The target is a phasin family protein from an unclassified Bradyrhizobium. Phasins coat the polyhydroxyalkanoate storage granules of bacteria.

The site is a long, mostly helical surface where aliphatic and aromatic side chains are interspersed with glutamine and asparagine. The starting design is an 85-residue minibinder with two helices. None of these binders has been made or assayed; all structures and binding effects are computed.

Target sequence: MAESKSSIQIPEQVKEMVEKAIEQAEQGVYRLIEAADKLASVVPNPTTDFSKKLLSMGAQNMNAAFDHARNLLRCSDLQEAANLQAQFLNAQFETASRQLKELYDTPGSDVETSKKSIEIK

Starting binder, the first baseline: SPLEIFAIQVAATNLLQMALNYLLVTSIKDATDDPEDKKALEKLLKALIKAQIKSMKKFVKLFEEAAEEEEKKKKKKKKKDDDDN

A model of the two together, with the target as the first chain:
Amino acid sequence: MAESKSSIQIPEQVKEMVEKAIEQAEQGVYRLIEAADKLASVVPNPTTDFSKKLLSMGAQNMNAAFDHARNLLRCSDLQEAANLQAQFLNAQFETASRQLKELYDTPGSDVETSKKSIEIK
Amino acid sequence: SPLEIFAIQVAATNLLQMALNYLLVTSIKDATDDPEDKKALEKLLKALIKAQIKSMKKFVKLFEEAAEEEEKKKKKKKKKDDDDN
């Protein structure tokens, strides 16, 4: 037949195995971010704030990547998975572009609001 | 250099995404016996990677433009210091 398969049934055992691998990779990345956060706390105050802002942006971006991987895993429709990839990549680029502007734009009232929203413990 | 650190984290995120796409699709493909399902998953992997590479090219352009702006700032600052002296 001319039409390709558009849907695949993923065995539950395989889905669980892949979900565990994603979780383990995610835990590894968060441990690295924690270590980097400790290193940022050793340096002087102004450098520390900037380093923590960069780490917060990285953590946000990595978290979105892991969420996307889980969303792909839950797709059984292959065209839906391809569409989801395109949607995610567009959103990721828009987020990174905004983050870059935040690093170089003149501070304003929004800076204080952003600090409250992006605080890392 | 803040731009350098930001670019490195974006590159790391892109590499992570590529690794996750590969892990996802190849794990499911290897567990699949149906040849038509394997073929469809190979097509999906190629599509996911192609989209990722296209996005990486957009990021390269973004960082190249940002680096040019930083160089212009450094030249203006250096010229300003020389004029003051």

All substitutions are in the binder. Each design is built on and compared with the baseline, meaning the best design so far.

## Design 1: L3→Q, L24→H

Against the baseline, L3→Q with L24→H is predicted to bind far more weakly. Binder L3 only grazes target L100 and Y104, while binder L24 rests against target L72 and L73. The variant cannot be placed reliably, so its contacts are unknown. A polar histidine beside two leucines is a plausible cause.

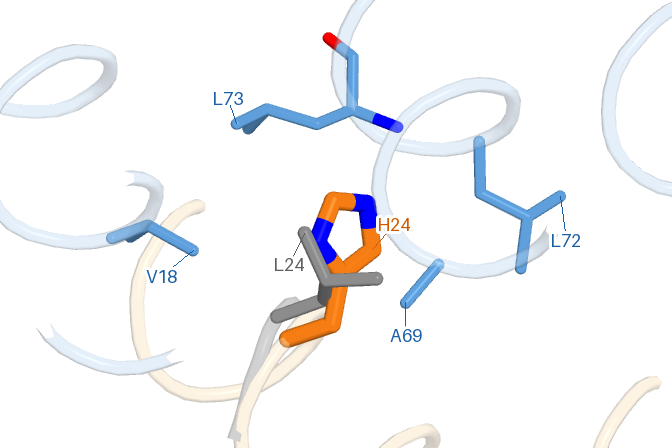
L24→H overlaid on the baseline pose near target A69, L72 and L73, with the old side chain gray, the new one orange and target residues blue. The close-ups each come from a single predicted structure, whose polar contacts are dashed; the text counts only contacts that most of the models share.

## Design 2: A47→T, S55→L

Carrying A47→T and S55→L, the binder is essentially unchanged in predicted binding. The threonine just reaches target A82, and the leucine keeps serine's contact with target L89 while adding F93. Target M62 trades binder T13 for L16, and binder F59 loses target Q92. These shifts may cancel, and the baseline stays.

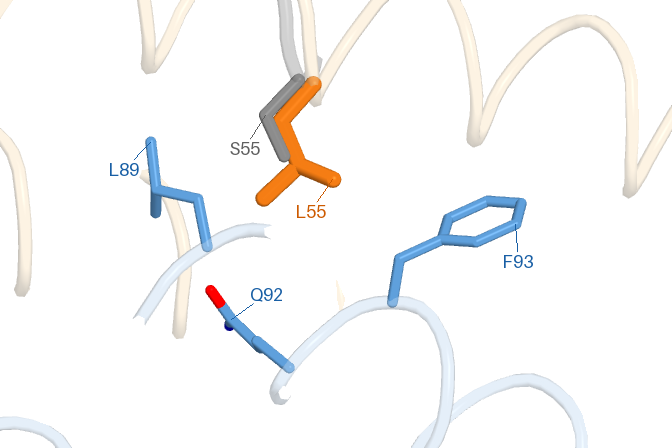
S55→L beside target L89, Q92 and F93.

## Design 3: P35→E, A51→Q

The P35→E, A51→Q mutant is classed as neutral for predicted affinity and is not kept. Binder position 35 has no lasting contact in either form. Glutamine at 51 lies against target Q85, which alanine only brushed, but the closer contact brings no evident benefit.

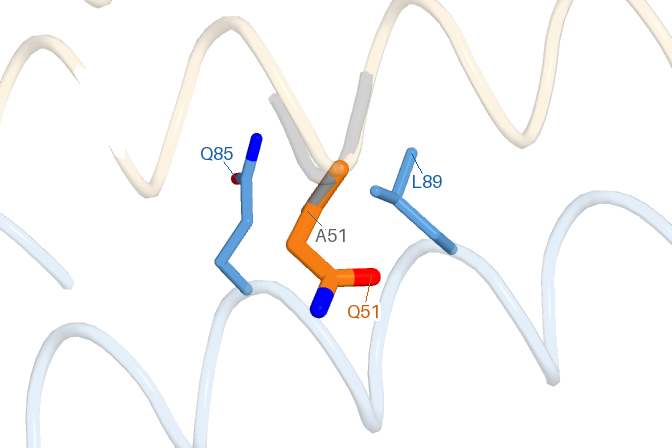
A51→Q beside target Q85 and L89.

## Design 4: L20→F, A51→S

With L20→F and A51→S, the target is expected to find the binder a looser partner. Phenylalanine keeps leucine's contacts with target F66 and A69 and adds I22, while serine hydrogen-bonds to target Q85. However, binder T13 loses target N61 and binder A31 loses target V14. The larger ring may disturb the seating of helix 1.

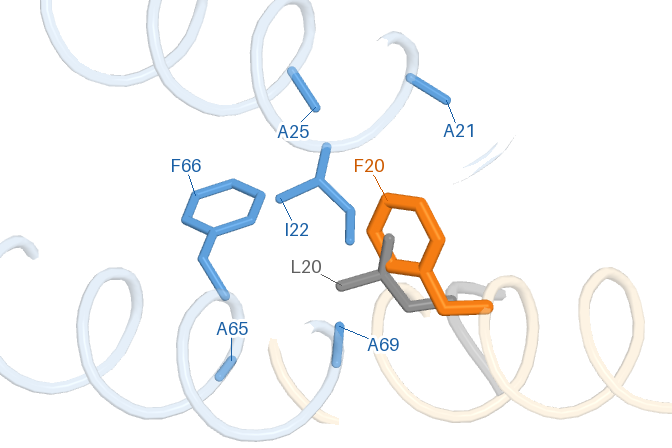
L20→F among target I22, F66 and A69.

## Design 5: L48→Y, L62→A

If you make L48→Y and L62→A, predicted binding goes down. Tyrosine reaches target L72 but lacks leucine's backbone hydrogen bond to target Q85, which now bonds to binder Q17 and N21. Binder Q17 gives up its bond to target Q92, and packing on target A81 and Q92 is also lost. Alanine keeps target F93 but falls short of L100. Either the rearranged bonds or the reduced packing could be responsible.

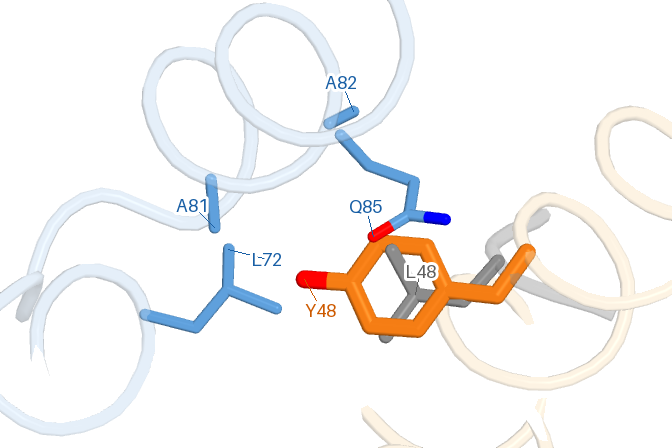
L48→Y near target L72, A81 and Q85.

## Design 6: N21→D, K58→R

Compared with the baseline, N21→D with K58→R gives stronger predicted binding. Binder N21 only skims target L72 and Q85, whereas aspartate, a good acceptor, hydrogen-bonds to that glutamine. Arginine preserves lysine's packing against target F93 and adds a hydrogen bond to target N90. Either new bond may help, and both substitutions enter the baseline.

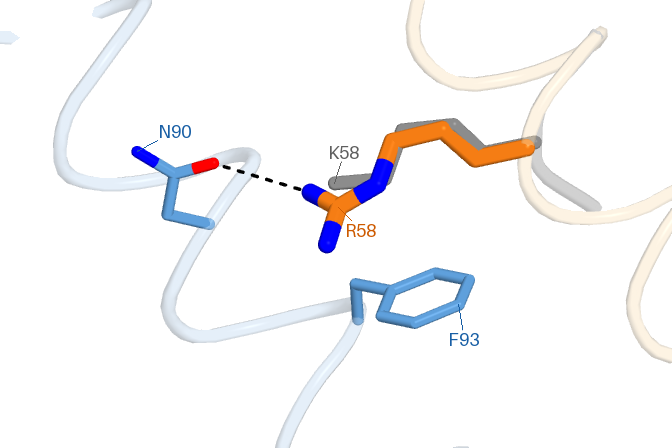
K58→R beside target N90 and F93.

## Design 7: T32→M, F59→Q

With T32→M and F59→Q, the binder shows about the same modelled binding. Methionine in the binder's loop gains a contact with target I8. Glutamine largely gives up the ring's packing against target Q92, F93 and A96. The effects may offset each other, or the ring may be dispensable. Neither substitution is kept.

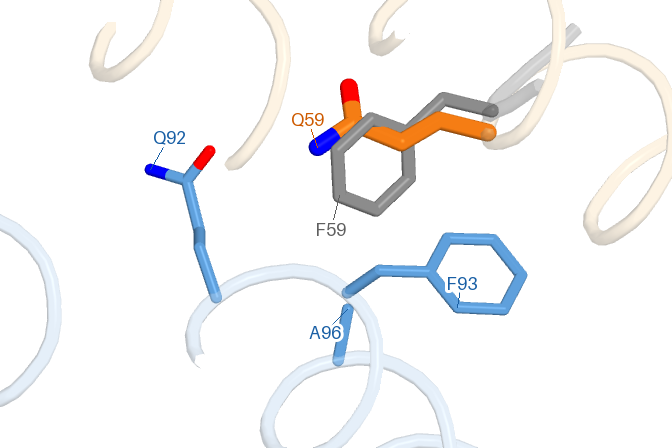
F59→Q near target Q92, F93 and A96.

## Design 8: V60→W, E64→Q

The V60→W, E64→Q mutant is predicted to be affinity-neutral. Neither position holds a contact with the target before or after, which probably explains why even tryptophan is tolerated. The baseline stays.

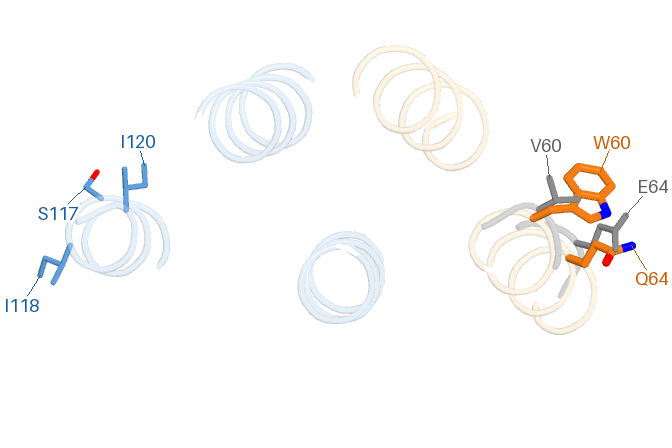
V60→W and E64→Q, with target S117, I118 and I120.

## Design 9: L24→H, A66→N

Building in L24→H and A66→N is expected to give the target a far looser partner. Histidine still meets target L72 and L73, and asparagine settles against target L100, which alanine only grazed. Binder L62 gains target S97, but binder A31 and F59 lose target V14 and F93, respectively. Two large losses now share L24→H, suggesting that this patch needs a nonpolar neighbor.

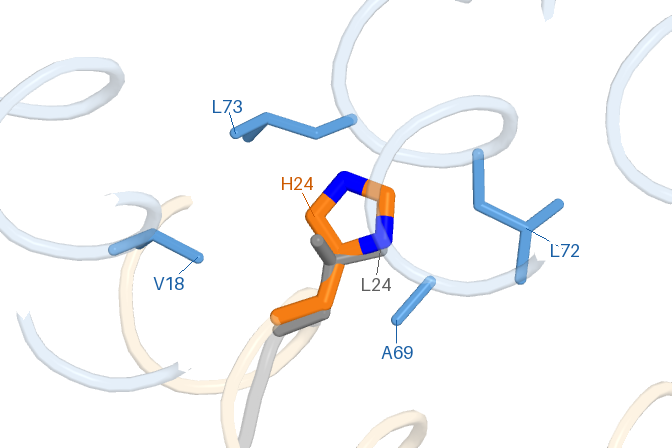
L24→H among target V18, A69, L72 and L73.

## Design 10: Q17→Y, V60→A

Make Q17→Y and V60→A, and computed binding drops sharply. Binder Q17 fits against target A65 and F88 and hydrogen-bonds to Q92; tyrosine retains only the F88 contact. Since binder position 60 stays off the interface, losing the glutamine's fit and amide is the likelier cause.

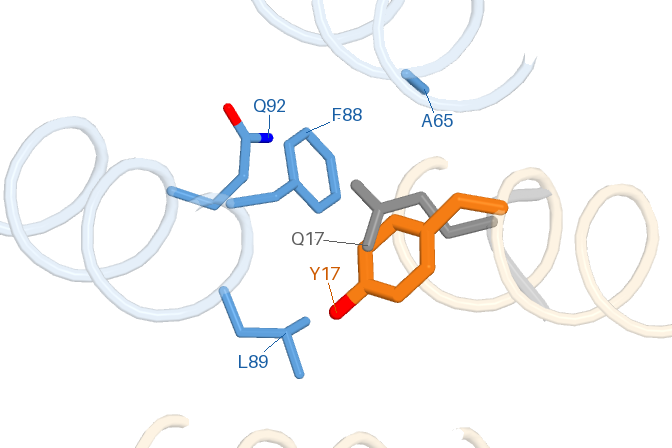
Q17→Y near target A65, F88 and Q92.

## Design 11: Q9→E, L16→H

Relative to the baseline, Q9→E with L16→H is predicted to bind much more weakly. Binder Q9 lies against target G58 and hydrogen-bonds to N61, while binder L16 meets target M62 and F66. The variant has no dependable pose. Burying a new charge or placing a polar ring on a hydrophobic patch could each be costly.

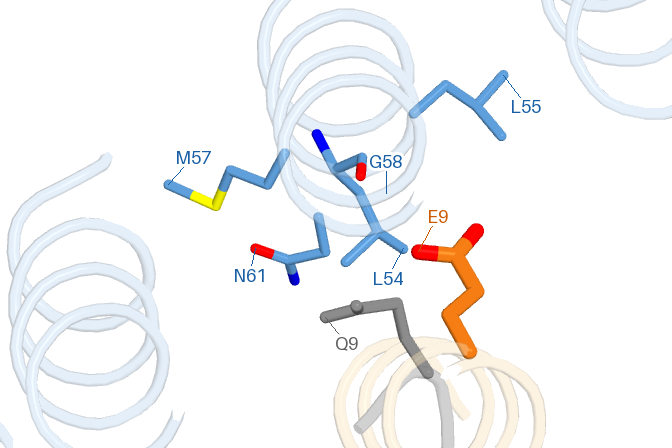
Q9→E with target L54, G58 and N61.

## Design 12: L48→M, E71→A

Carrying L48→M and E71→A, the binder is impaired in predicted binding. Methionine still touches target Q85, but the backbone hydrogen bond disappears, and binder Q17 loses target A65 and its bond to Q92. Binder position 71 has no stable contact either way. As in design 5, replacing binder L48 appears to unsettle Q17 on the other helix.

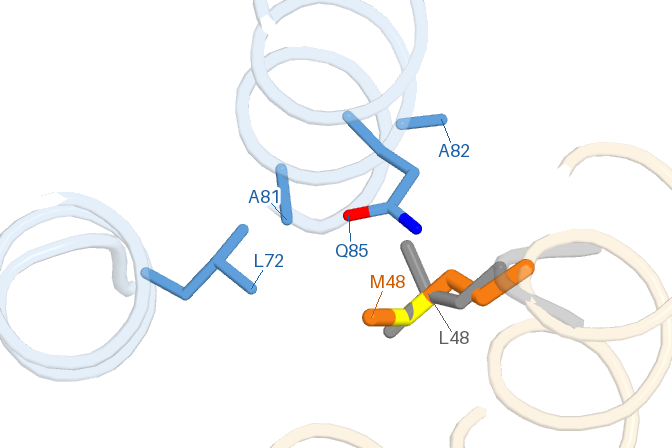
L48→M near target L72, A81 and Q85.

## Design 13: L16→W, S27→I

The L16→W, S27→I mutant is predicted to be strongly affinity-reducing. Tryptophan keeps target M62 and F66 and reaches V29, and isoleucine firms up serine's faint contact with target V18. Binder L20, however, loses target A69. The bulky indole may wedge the helices apart, though the contacts alone do not explain so large a loss.

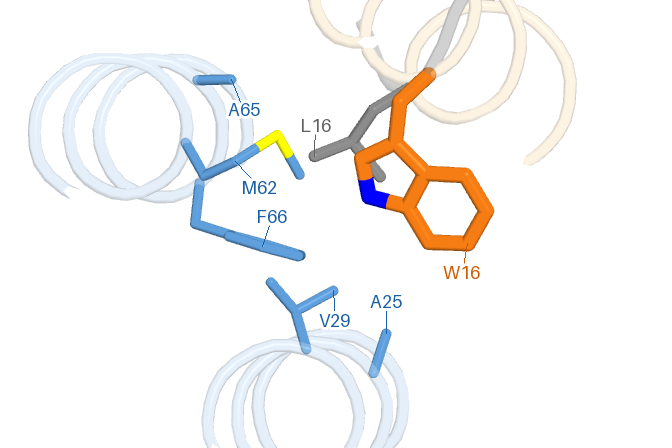
L16→W among target V29, M62 and F66.

## Design 14: Q9→N, S55→D

With Q9→N and S55→D, the target is predicted to hold the binder more loosely. The shorter asparagine trades glutamine's contacts with target G58 and N61 for a hydrogen bond to the backbone of target L54. Aspartate touches target L89 as serine did, putting a charge beside a hydrophobic side chain. Either change could account for the loss.

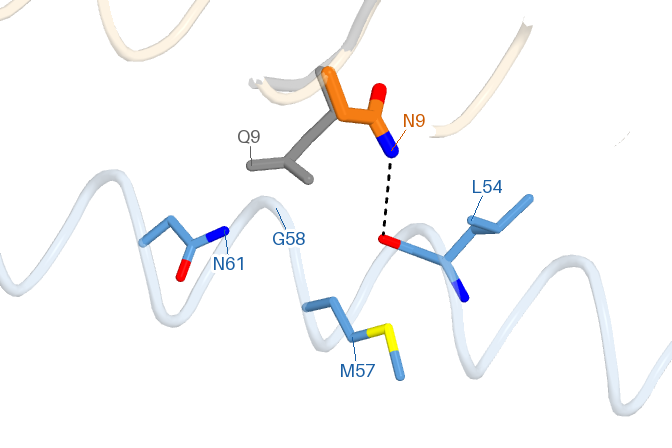
Q9→N near target L54, G58 and N61.

## Design 15: Q9→M, L20→N

If you make Q9→M and L20→N, modelled binding falls steeply. Methionine lies along target M57 and G58 but loses the hydrogen bond to N61. Asparagine keeps target A69 and loses F66. A polar anchor and a hydrophobic contact go together, so their shares cannot be separated.

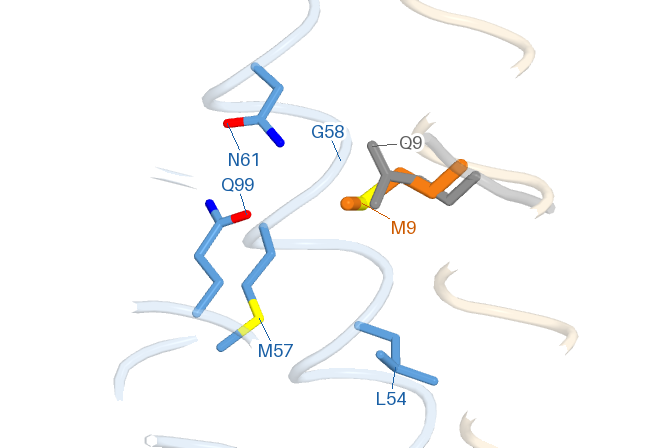
Q9→M near target M57, G58 and N61.

## Design 16: I5→P, L24→I

Against the baseline, I5→P with L24→I gives stronger predicted binding. Binder position 5 moves from target L54 to F50. Nearby, binder P2 gains target L103 and Y104, and binder L3 gains target L100. Proline is often tolerated near the start of a helix and may reseat this end. Isoleucine at 24 keeps target L73 and exchanges L72 for I22 and A69, staying nonpolar with a different shape. Both substitutions enter the baseline, and either may contribute.

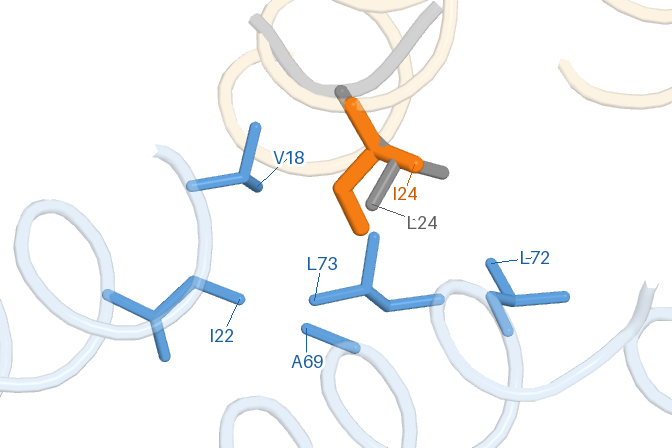
L24→I among target I22, A69, L72 and L73.

## Design 17: L16→R, K80→H

Carrying L16→R and K80→H, the binder is severely impaired in predicted binding. Arginine loses leucine's packing against target M62 and F66 and only brushes V29, and the binder shifts on the target. Binder position 80 makes no lasting contact in either form, so a long, charged side chain at a hydrophobic patch is the likely cause.

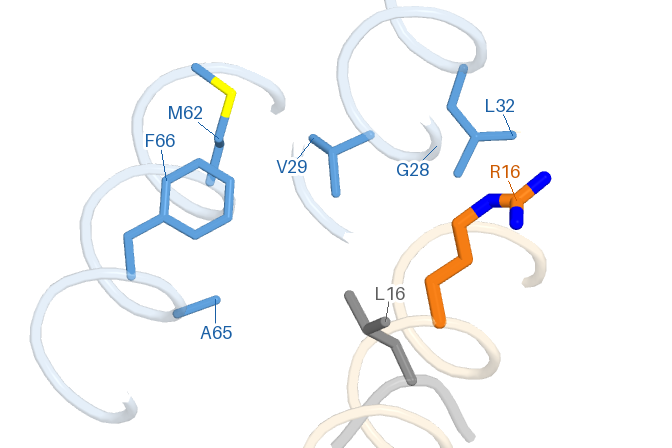
L16→R with target V29, M62 and F66.

## The resulting binder

Design 16 is the best overall, differing from the start by I5→P, N21→D, L24→I and K58→R. It is predicted to bind better than the starting design, with a confidently modelled interface.

Final sequence: SPLEPFAIQVAATNLLQMALDYLIVTSIKDATDDPEDKKALEKLLKALIKAQIKSMKRFVKLFEEAAEEEEKKKKKKKKKDDDDN

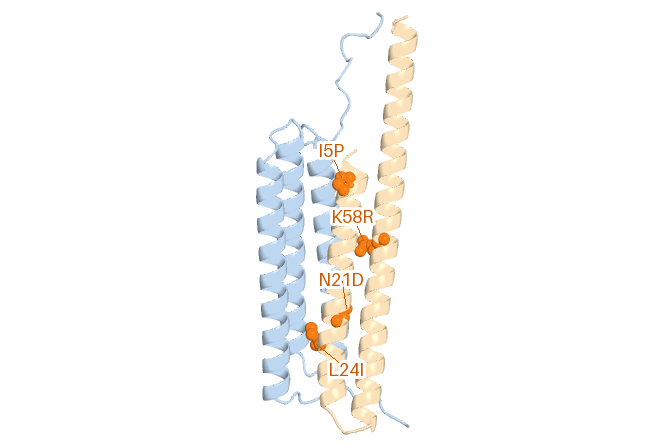
The final complex, with the target pale blue, the binder pale orange and side chains that differ from the start as orange spheres.

## What the target wants

The predictions favor medium-sized aliphatic side chains along binder helix 1: leucine at 16 against target M62 and F66, leucine at 20 against target F66 and A69, and isoleucine or leucine at 24 against target L73. Every design with a polar, charged or aromatic residue at these positions fares worse, even when it adds contacts. Substitutions come in pairs throughout, so these individual preferences are inferences.

Beside this stripe, the predictions favor hydrogen bonds to the target's amides: binder Q9 to target N61, binder Q17 to target Q92, binder D21 to target Q85, and binder R58 to target N90. Leucine is preferred at binder position 48, where both replacements coincide with losing the bond to target Q92. Binder F6 and L62 cover the hydrophobic patch around target L100, and proline suits binder position 5 alongside I24.

Binder positions 35, 47, 60 and 64 appear tolerant but offer no predicted gain. The changes to avoid are extra bulk or polarity in the aliphatic stripe, replacement of binder Q9, Q17 or L48, and possibly a negative charge beside target L89.